# Designing a nanobody against a PD-(D/E)XK nuclease family transposase

Target, a PD-(D/E)XK nuclease family transposase: MKTISLNGKDFSLKYTLRAFFVFETISGYPFQFGKMLDEFLLFYSFLLASNQELFKMEFEEFIELCENDLTLFEQFKEFILDEIKLRSQSAGNDVKKKKVTTRKRKP

Starting nanobody, numbered sequentially: QVQLQESGGGLVQAGGSLRLSCAASGRTDSLKFMGWFRQAPGKEREFVTAIFRFGGFANYADSVKGRFTISRDNAKNTAYLQMNSLKPEDTAVYYCAGLDSYKPLREEYFSYWGQGTQVTVSS

Computed backbone of the complex, before any changes:
């Protein structure tokens, strides 16, 4: 879990399958790296999934914040890399995420 | 809960246009998506389109891509469906639907439904 500040208010980032499912529900397709908009939508989806009713920002407003403070997206990328590294250090578990892609639907 | 009210249906000649509206009232904070399904005579109800309430992300059935456009006005809790280049096979009852969770855009997950509005496209 990580805390990130948006407009002086603190929000959580939690590495969950639900965050990737939120992305897929909004976009209509599973996440893959490579498209700039999709990477920002993933960041937004993590905020939605991690903060429930506390985070209610419109996507266009969120993009404007990210344009005005480039450290926000860098903090998200760092969070993702740190979480991937931490999960790799749990060594011996082949069930860990393979890539930043969607998994099967939750039961 | 949430109430959905459709308007804008009617009779139009092939190649024409119609605009549907769907106004949401009640506990609208819970809605993540608003959209339309349609049911032609003798057929199962099918997905047409839906829009994410907090962004301009829309999904369309292949049969309507390029001809139909969904939009929203969050200040009015209203979704709009612009239907252009209408064909006789677009004839159906169009139902506004609301989804209050992050689930696939399939009929069984939509919790709220309007009463339906008839769209008839004559050849």

All structures and outcomes here come from comparing computed predictions of the interface, not from measurements.

## CDR2 and the aromatic contacts

Q: Round 1 makes G55K in CDR2, where Gly55 only grazes the target's Glu58 and Phe59. How does a lysine fare?

A: It ranks far lower than the parent sequence, the best design so far. Lys55 brushes target Glu58 and Glu60, while binder Phe54 loses its backbone hydrogen bonds and binder Phe52 leaves target Tyr44. The loop probably needs glycine's small size or flexibility.

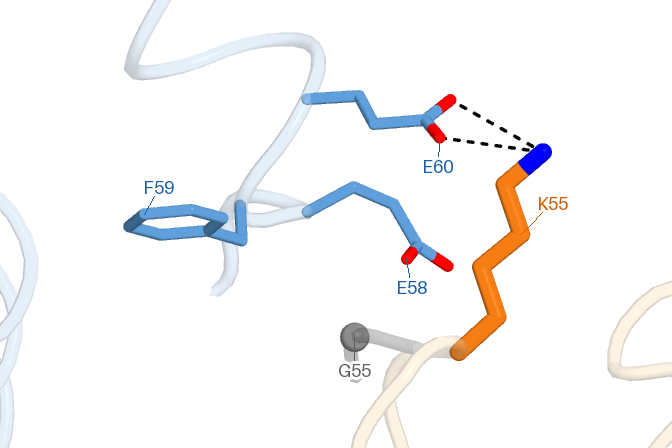
G55K beside target Glu58, Phe59 and Glu60, with the old residue gray, the new one orange and the target blue. These views use one predicted model apiece and draw its polar contacts as dashes; some don't hold up in repeat predictions, and the text doesn't count them.

Q: Binder Phe33 (CDR1) and Tyr102 (CDR3) both rest on target Thr25 and Ile26, and the tyrosine also reaches Val22. What does F33W/Y102N do?

A: The modelled interface deteriorates sharply, and no reliable pose emerges. Enlarging one ring may crowd the patch, or removing the other may uncover it.

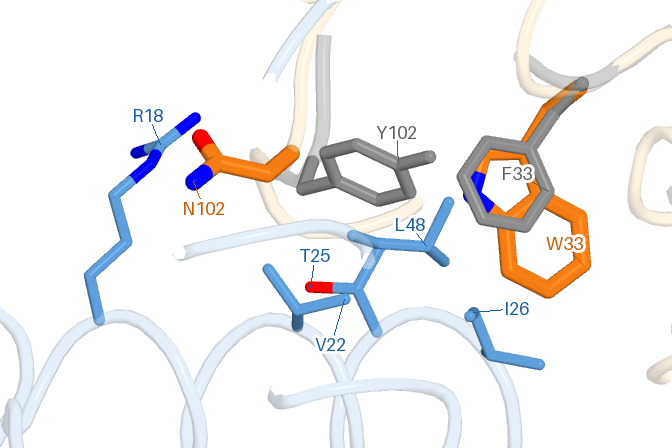
F33W/Y102N overlaid on the parent's pose, near target Val22, Thr25 and Ile26.

Q: What about F52K, which replaces a CDR2 ring lying against target Ile26 and Tyr44?

A: It is predicted to be strongly deleterious, leaving the nanobody's placement uncertain. A charge is probably costly to bury among these largely nonpolar side chains.

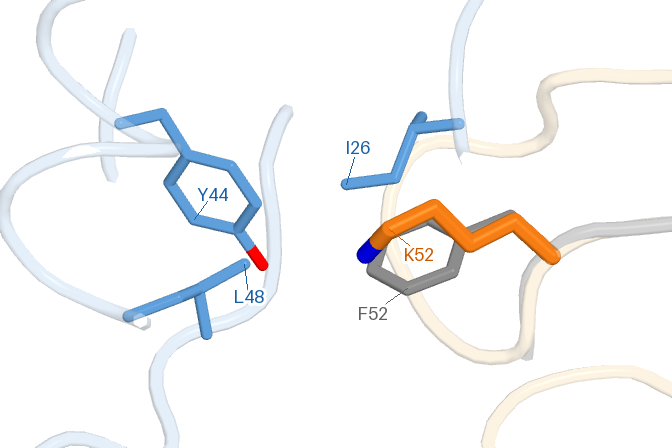
F52K overlaid on the parent's pose, near target Ile26, Tyr44 and Leu48.

Q: Binder Phe33 covers target Thr25 and Ile26, CDR2's Phe54 makes backbone hydrogen bonds to target Tyr44 and Phe59, and CDR3's Lys103 skims target Thr25. Where does F33Y/F54L/K103I rank?

A: Far lower. With no dependable complex to inspect, the three edits cannot be disentangled.

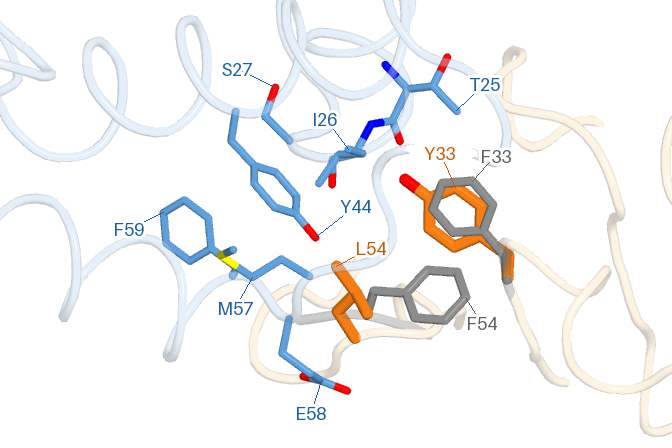
F33Y/F54L overlaid on the parent's pose, near target Thr25, Ile26, Tyr44 and Phe59.

Q: CDR2's Phe57 sits against target Ile26, Leu41 and Phe59, and binder Tyr102 against target Val22, Thr25 and Ile26. What follows from F57M/Y102S?

A: Predicted affinity is much lower, and the pose is unresolved. A flexible chain and a small polar group may be poor substitutes for two broad rings.

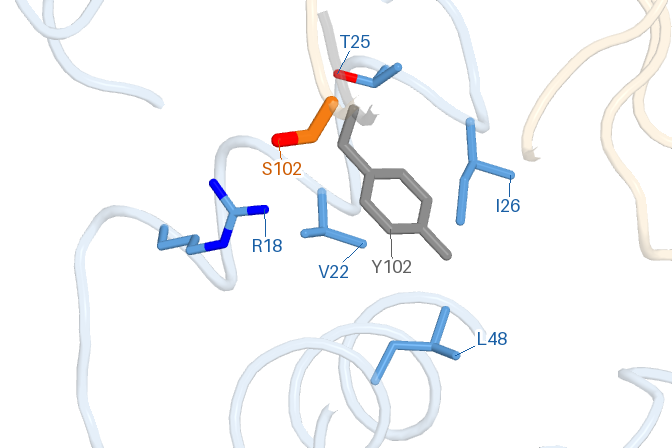
Y102S overlaid on the parent's pose, near target Val22, Thr25 and Ile26.

Q: F54V/F57L/Y102N changes those same two rings, along with the binder's backbone-bonded Phe54. How does it compare?

A: This round ranks far lower too, without a trustworthy pose. Lost aromatic surface is a plausible cause, though no edit is isolated.

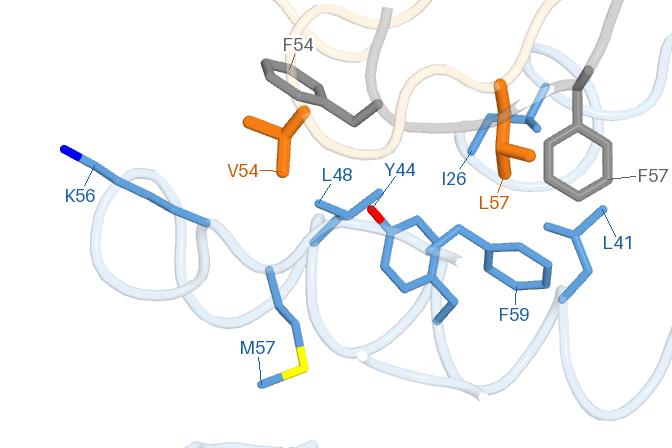
F54V/F57L near target Ile26, Leu41, Tyr44 and Phe59.

Q: Y102D alone puts an acid where the tyrosine meets target Val22, Thr25 and Ile26. What happens?

A: The modelled interface deteriorates greatly. Asp102 keeps target Val22 and forms a salt bridge with target Arg18, and binder Leu105 settles on target Thr25, but binder Lys32 loses its bridge to target Glu53. The new charge pair apparently cannot replace the ring's packing. The starting nanobody remains the parent sequence.

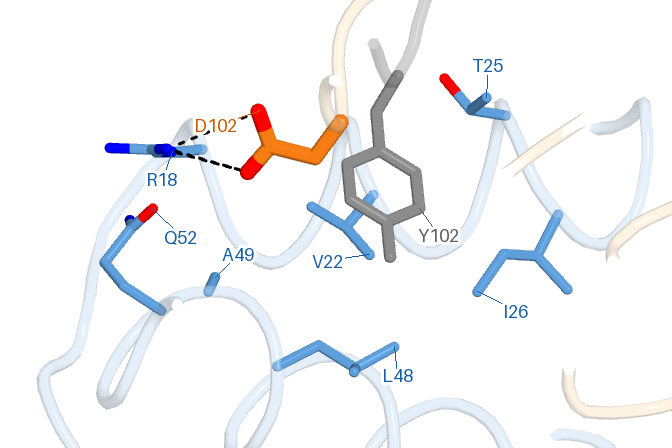
Y102D near target Arg18, Val22, Thr25 and Ile26.

Q: Binder Phe54 bonds through its backbone to target Tyr44 and Phe59, while binder Phe57 contacts target Ile26, Leu41 and Phe59. What comes of F54P/F57W?

A: It ranks higher and becomes the parent sequence. Trp57 keeps the old partners and adds target Leu37, while Pro54, lacking a backbone NH, retains only the bond to target Phe59. Binder Asn59 now hydrogen-bonds to the backbone of target Ile26, and binder Leu105 meets target Thr25. Binder Tyr102 shifts its packing from target Thr25 and Ile26 to Leu48, and framework Arg72 loses its salt bridge to target Glu58.

The larger ring may fill the hydrophobic patch better, and proline may stiffen the loop, but neither edit can claim the gain alone.

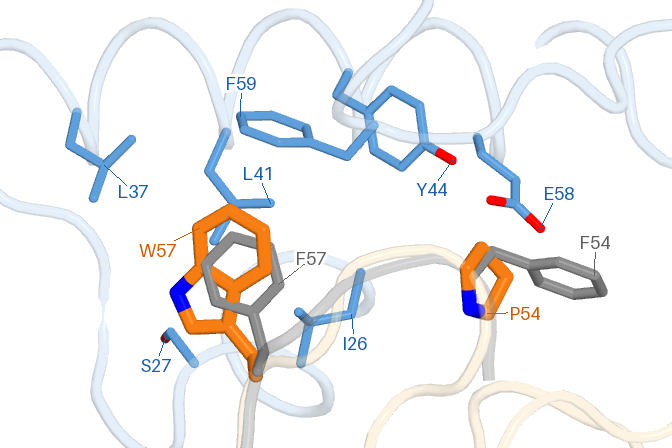
F54P/F57W near target Ile26, Leu37, Leu41 and Phe59.

## The loops around target Thr25 and Ile26

Q: CDR1's Lys32 pairs with target Glu53, and CDR3's Ser101 has no steady partner. Binder Tyr102 touches target Val22 and Leu48, with a backbone hydrogen bond to Thr25. What does K32Y/S101D/Y102F bring?

A: The modelled interface improves, and all three edits are carried forward. Tyr32 makes no lasting contact, but salt bridges join Asp101 to target Arg18 and binder Asp29 to target Lys56. Phe102 spans target Val22, Thr25, Ile26 and Leu48. Unlike Y102D, this combination engages the arginine while keeping a ring, which may explain the gain.

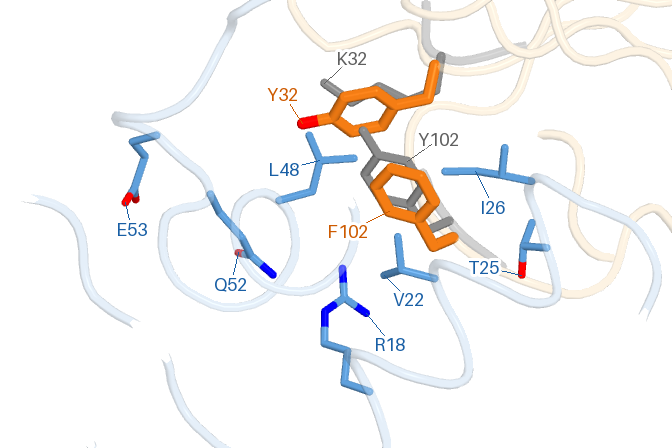
K32Y/Y102F near target Val22, Ile26, Leu48 and Glu53.

Q: Binder Tyr32 lacks a steady contact, Phe33 lies on target Thr25 and Ile26, and CDR2's Asn59 bonds to that isoleucine's backbone. How does Y32R/F33H/N59S fare?

A: It ranks far lower, with no convincing placement. Histidine may be too polar for the patch, or serine too short for the bond.

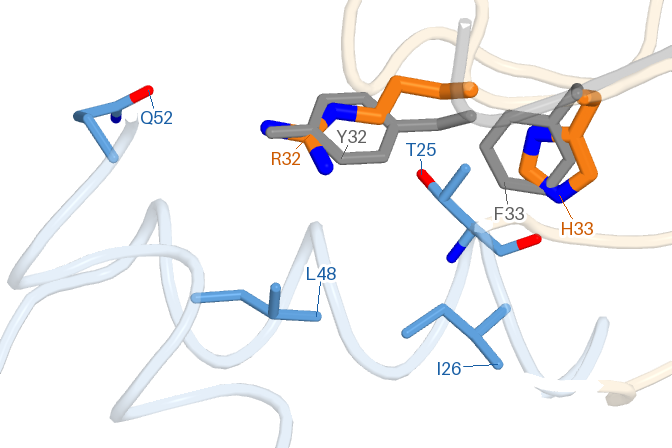
Y32R/F33H near target Thr25, Ile26, Leu48 and Gln52.

Q: Binder Trp57 covers target Ile26, Leu37, Leu41 and Phe59, and binder Phe102 covers target Val22, Thr25, Ile26 and Leu48. What is the effect of W57I/F102V?

A: Predicted affinity is far lower, and the pose becomes unreliable. Both replacements are hydrophobic, which suggests that size and shape matter too.

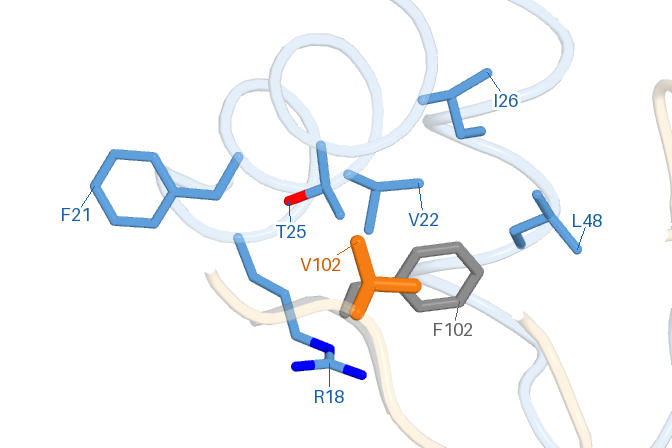
F102V overlaid on the parent's pose, near target Val22, Ile26 and Leu48.

Q: Binder Pro54 shares a backbone-to-backbone hydrogen bond with target Phe59. What does P54M change?

A: It is predicted to be about neutral, so proline stays. Met54 keeps the bond and leans on target Lys56, and binder Arg72 regains target Glu58. The backbone seems to matter more here than the side chain.

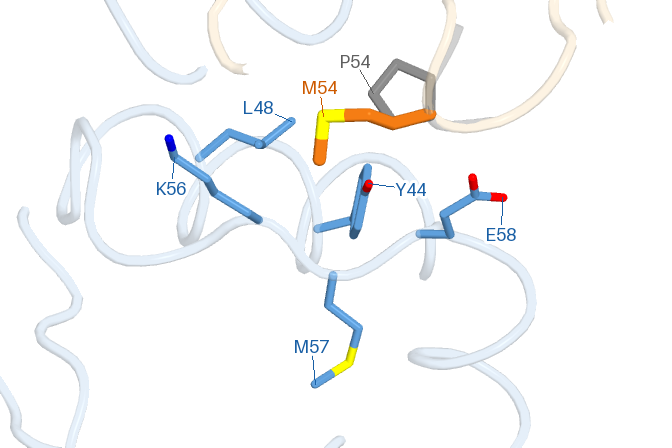
P54M near target Tyr44, Lys56 and Glu58.

Q: F33I/L105Q alters the CDR1 ring on target Thr25 and Ile26, plus a CDR3 leucine now only grazing that threonine. Where does it land?

A: Far below the parent sequence, with no settled pose. Isoleucine may not reproduce the ring's flat contact, although the glutamine could also be responsible.

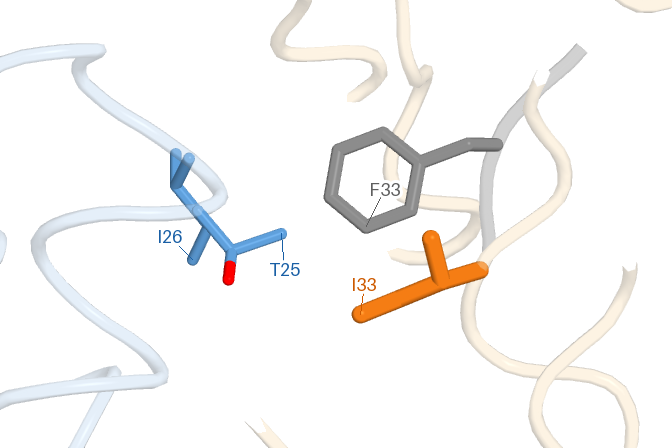
F33I near target Thr25 and Ile26.

Q: Binder Gly55 lightly touches target Phe59, and binder Asn59 bonds to the backbone of target Ile26. What about G55R/N59D?

A: The pair is predicted to be highly deleterious, and the complex is poorly defined. Arginine may disturb the loop as lysine seemed to, and aspartate lacks asparagine's hydrogen-bond donor.

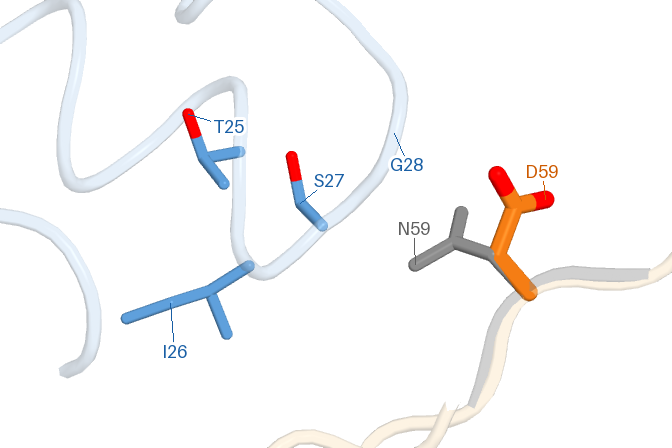
N59D overlaid on the parent's pose, near target Ile26, Ser27 and Gly28.

Q: Binder Leu105 only just reaches target Thr25. How does L105F compare?

A: It ranks higher and enters the parent sequence. Phe105 now lies against that threonine, probably because its longer, flat side chain closes a gap.

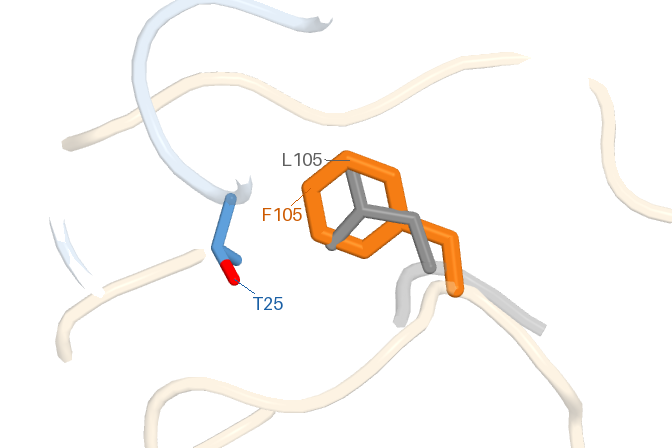
L105F beside target Thr25.

Q: Binder Phe33 and Phe105 both contact target Thr25, and the former also meets Ile26. What results from F33Y/F105W?

A: The modelled interface deteriorates severely, leaving no credible pose, and the edits are dropped. There may be no room for an added hydroxyl or a bigger ring.

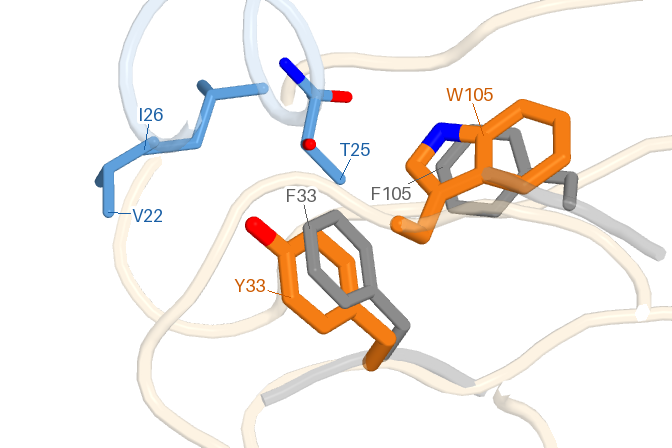
F33Y/F105W overlaid on the parent's pose, near target Val22, Thr25 and Ile26.

## The whole interface

The best design, K32Y/F54P/F57W/S101D/Y102F/L105F, ranks far higher than the start: QVQLQESGGGLVQAGGSLRLSCAASGRTDSLYFMGWFRQAPGKEREFVTAIFRPGGWANYADSVKGRFTISRDNAKNTAYLQMNSLKPEDTAVYYCAGLDDFKPFREEYFSYWGQGTQVTVSS

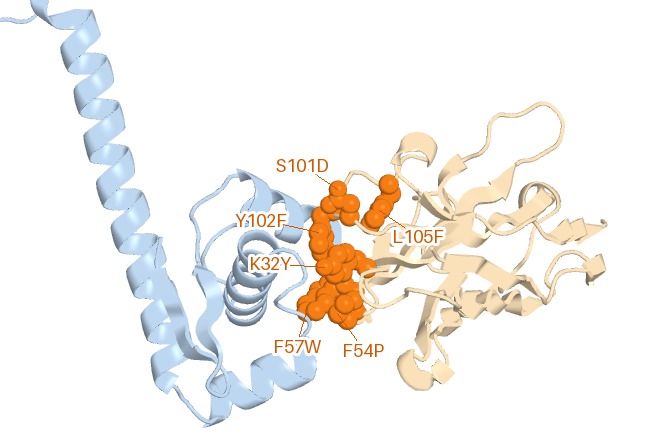
The final complex, with the target pale blue, the binder pale orange and the changed side chains as orange spheres.

The predictions favor aromatic rings over the target's helical surface around Thr25 and Ile26: binder Phe33, Phe52, Phe102 and Phe105, with Trp57 extending to target Leu37, Leu41 and Phe59. Polar contacts surround this core. Binder Asp101 and Asp29 pair with target Arg18 and Lys56, respectively, while binder Ser30, Asn59 and Asn74 supply hydrogen bonds. In CDR2, the predictions favor glycine at 55 and a residue at 54, such as proline or methionine, that keeps the backbone bond to target Phe59.

They disfavor lysine at binder position 52, aspartate at 102 and long basic side chains at 55. Every variant that replaces Phe33 or removes the ring at 57 also ranks far lower, though always alongside other edits. The pattern they support is to keep the rings and place charges at their rim.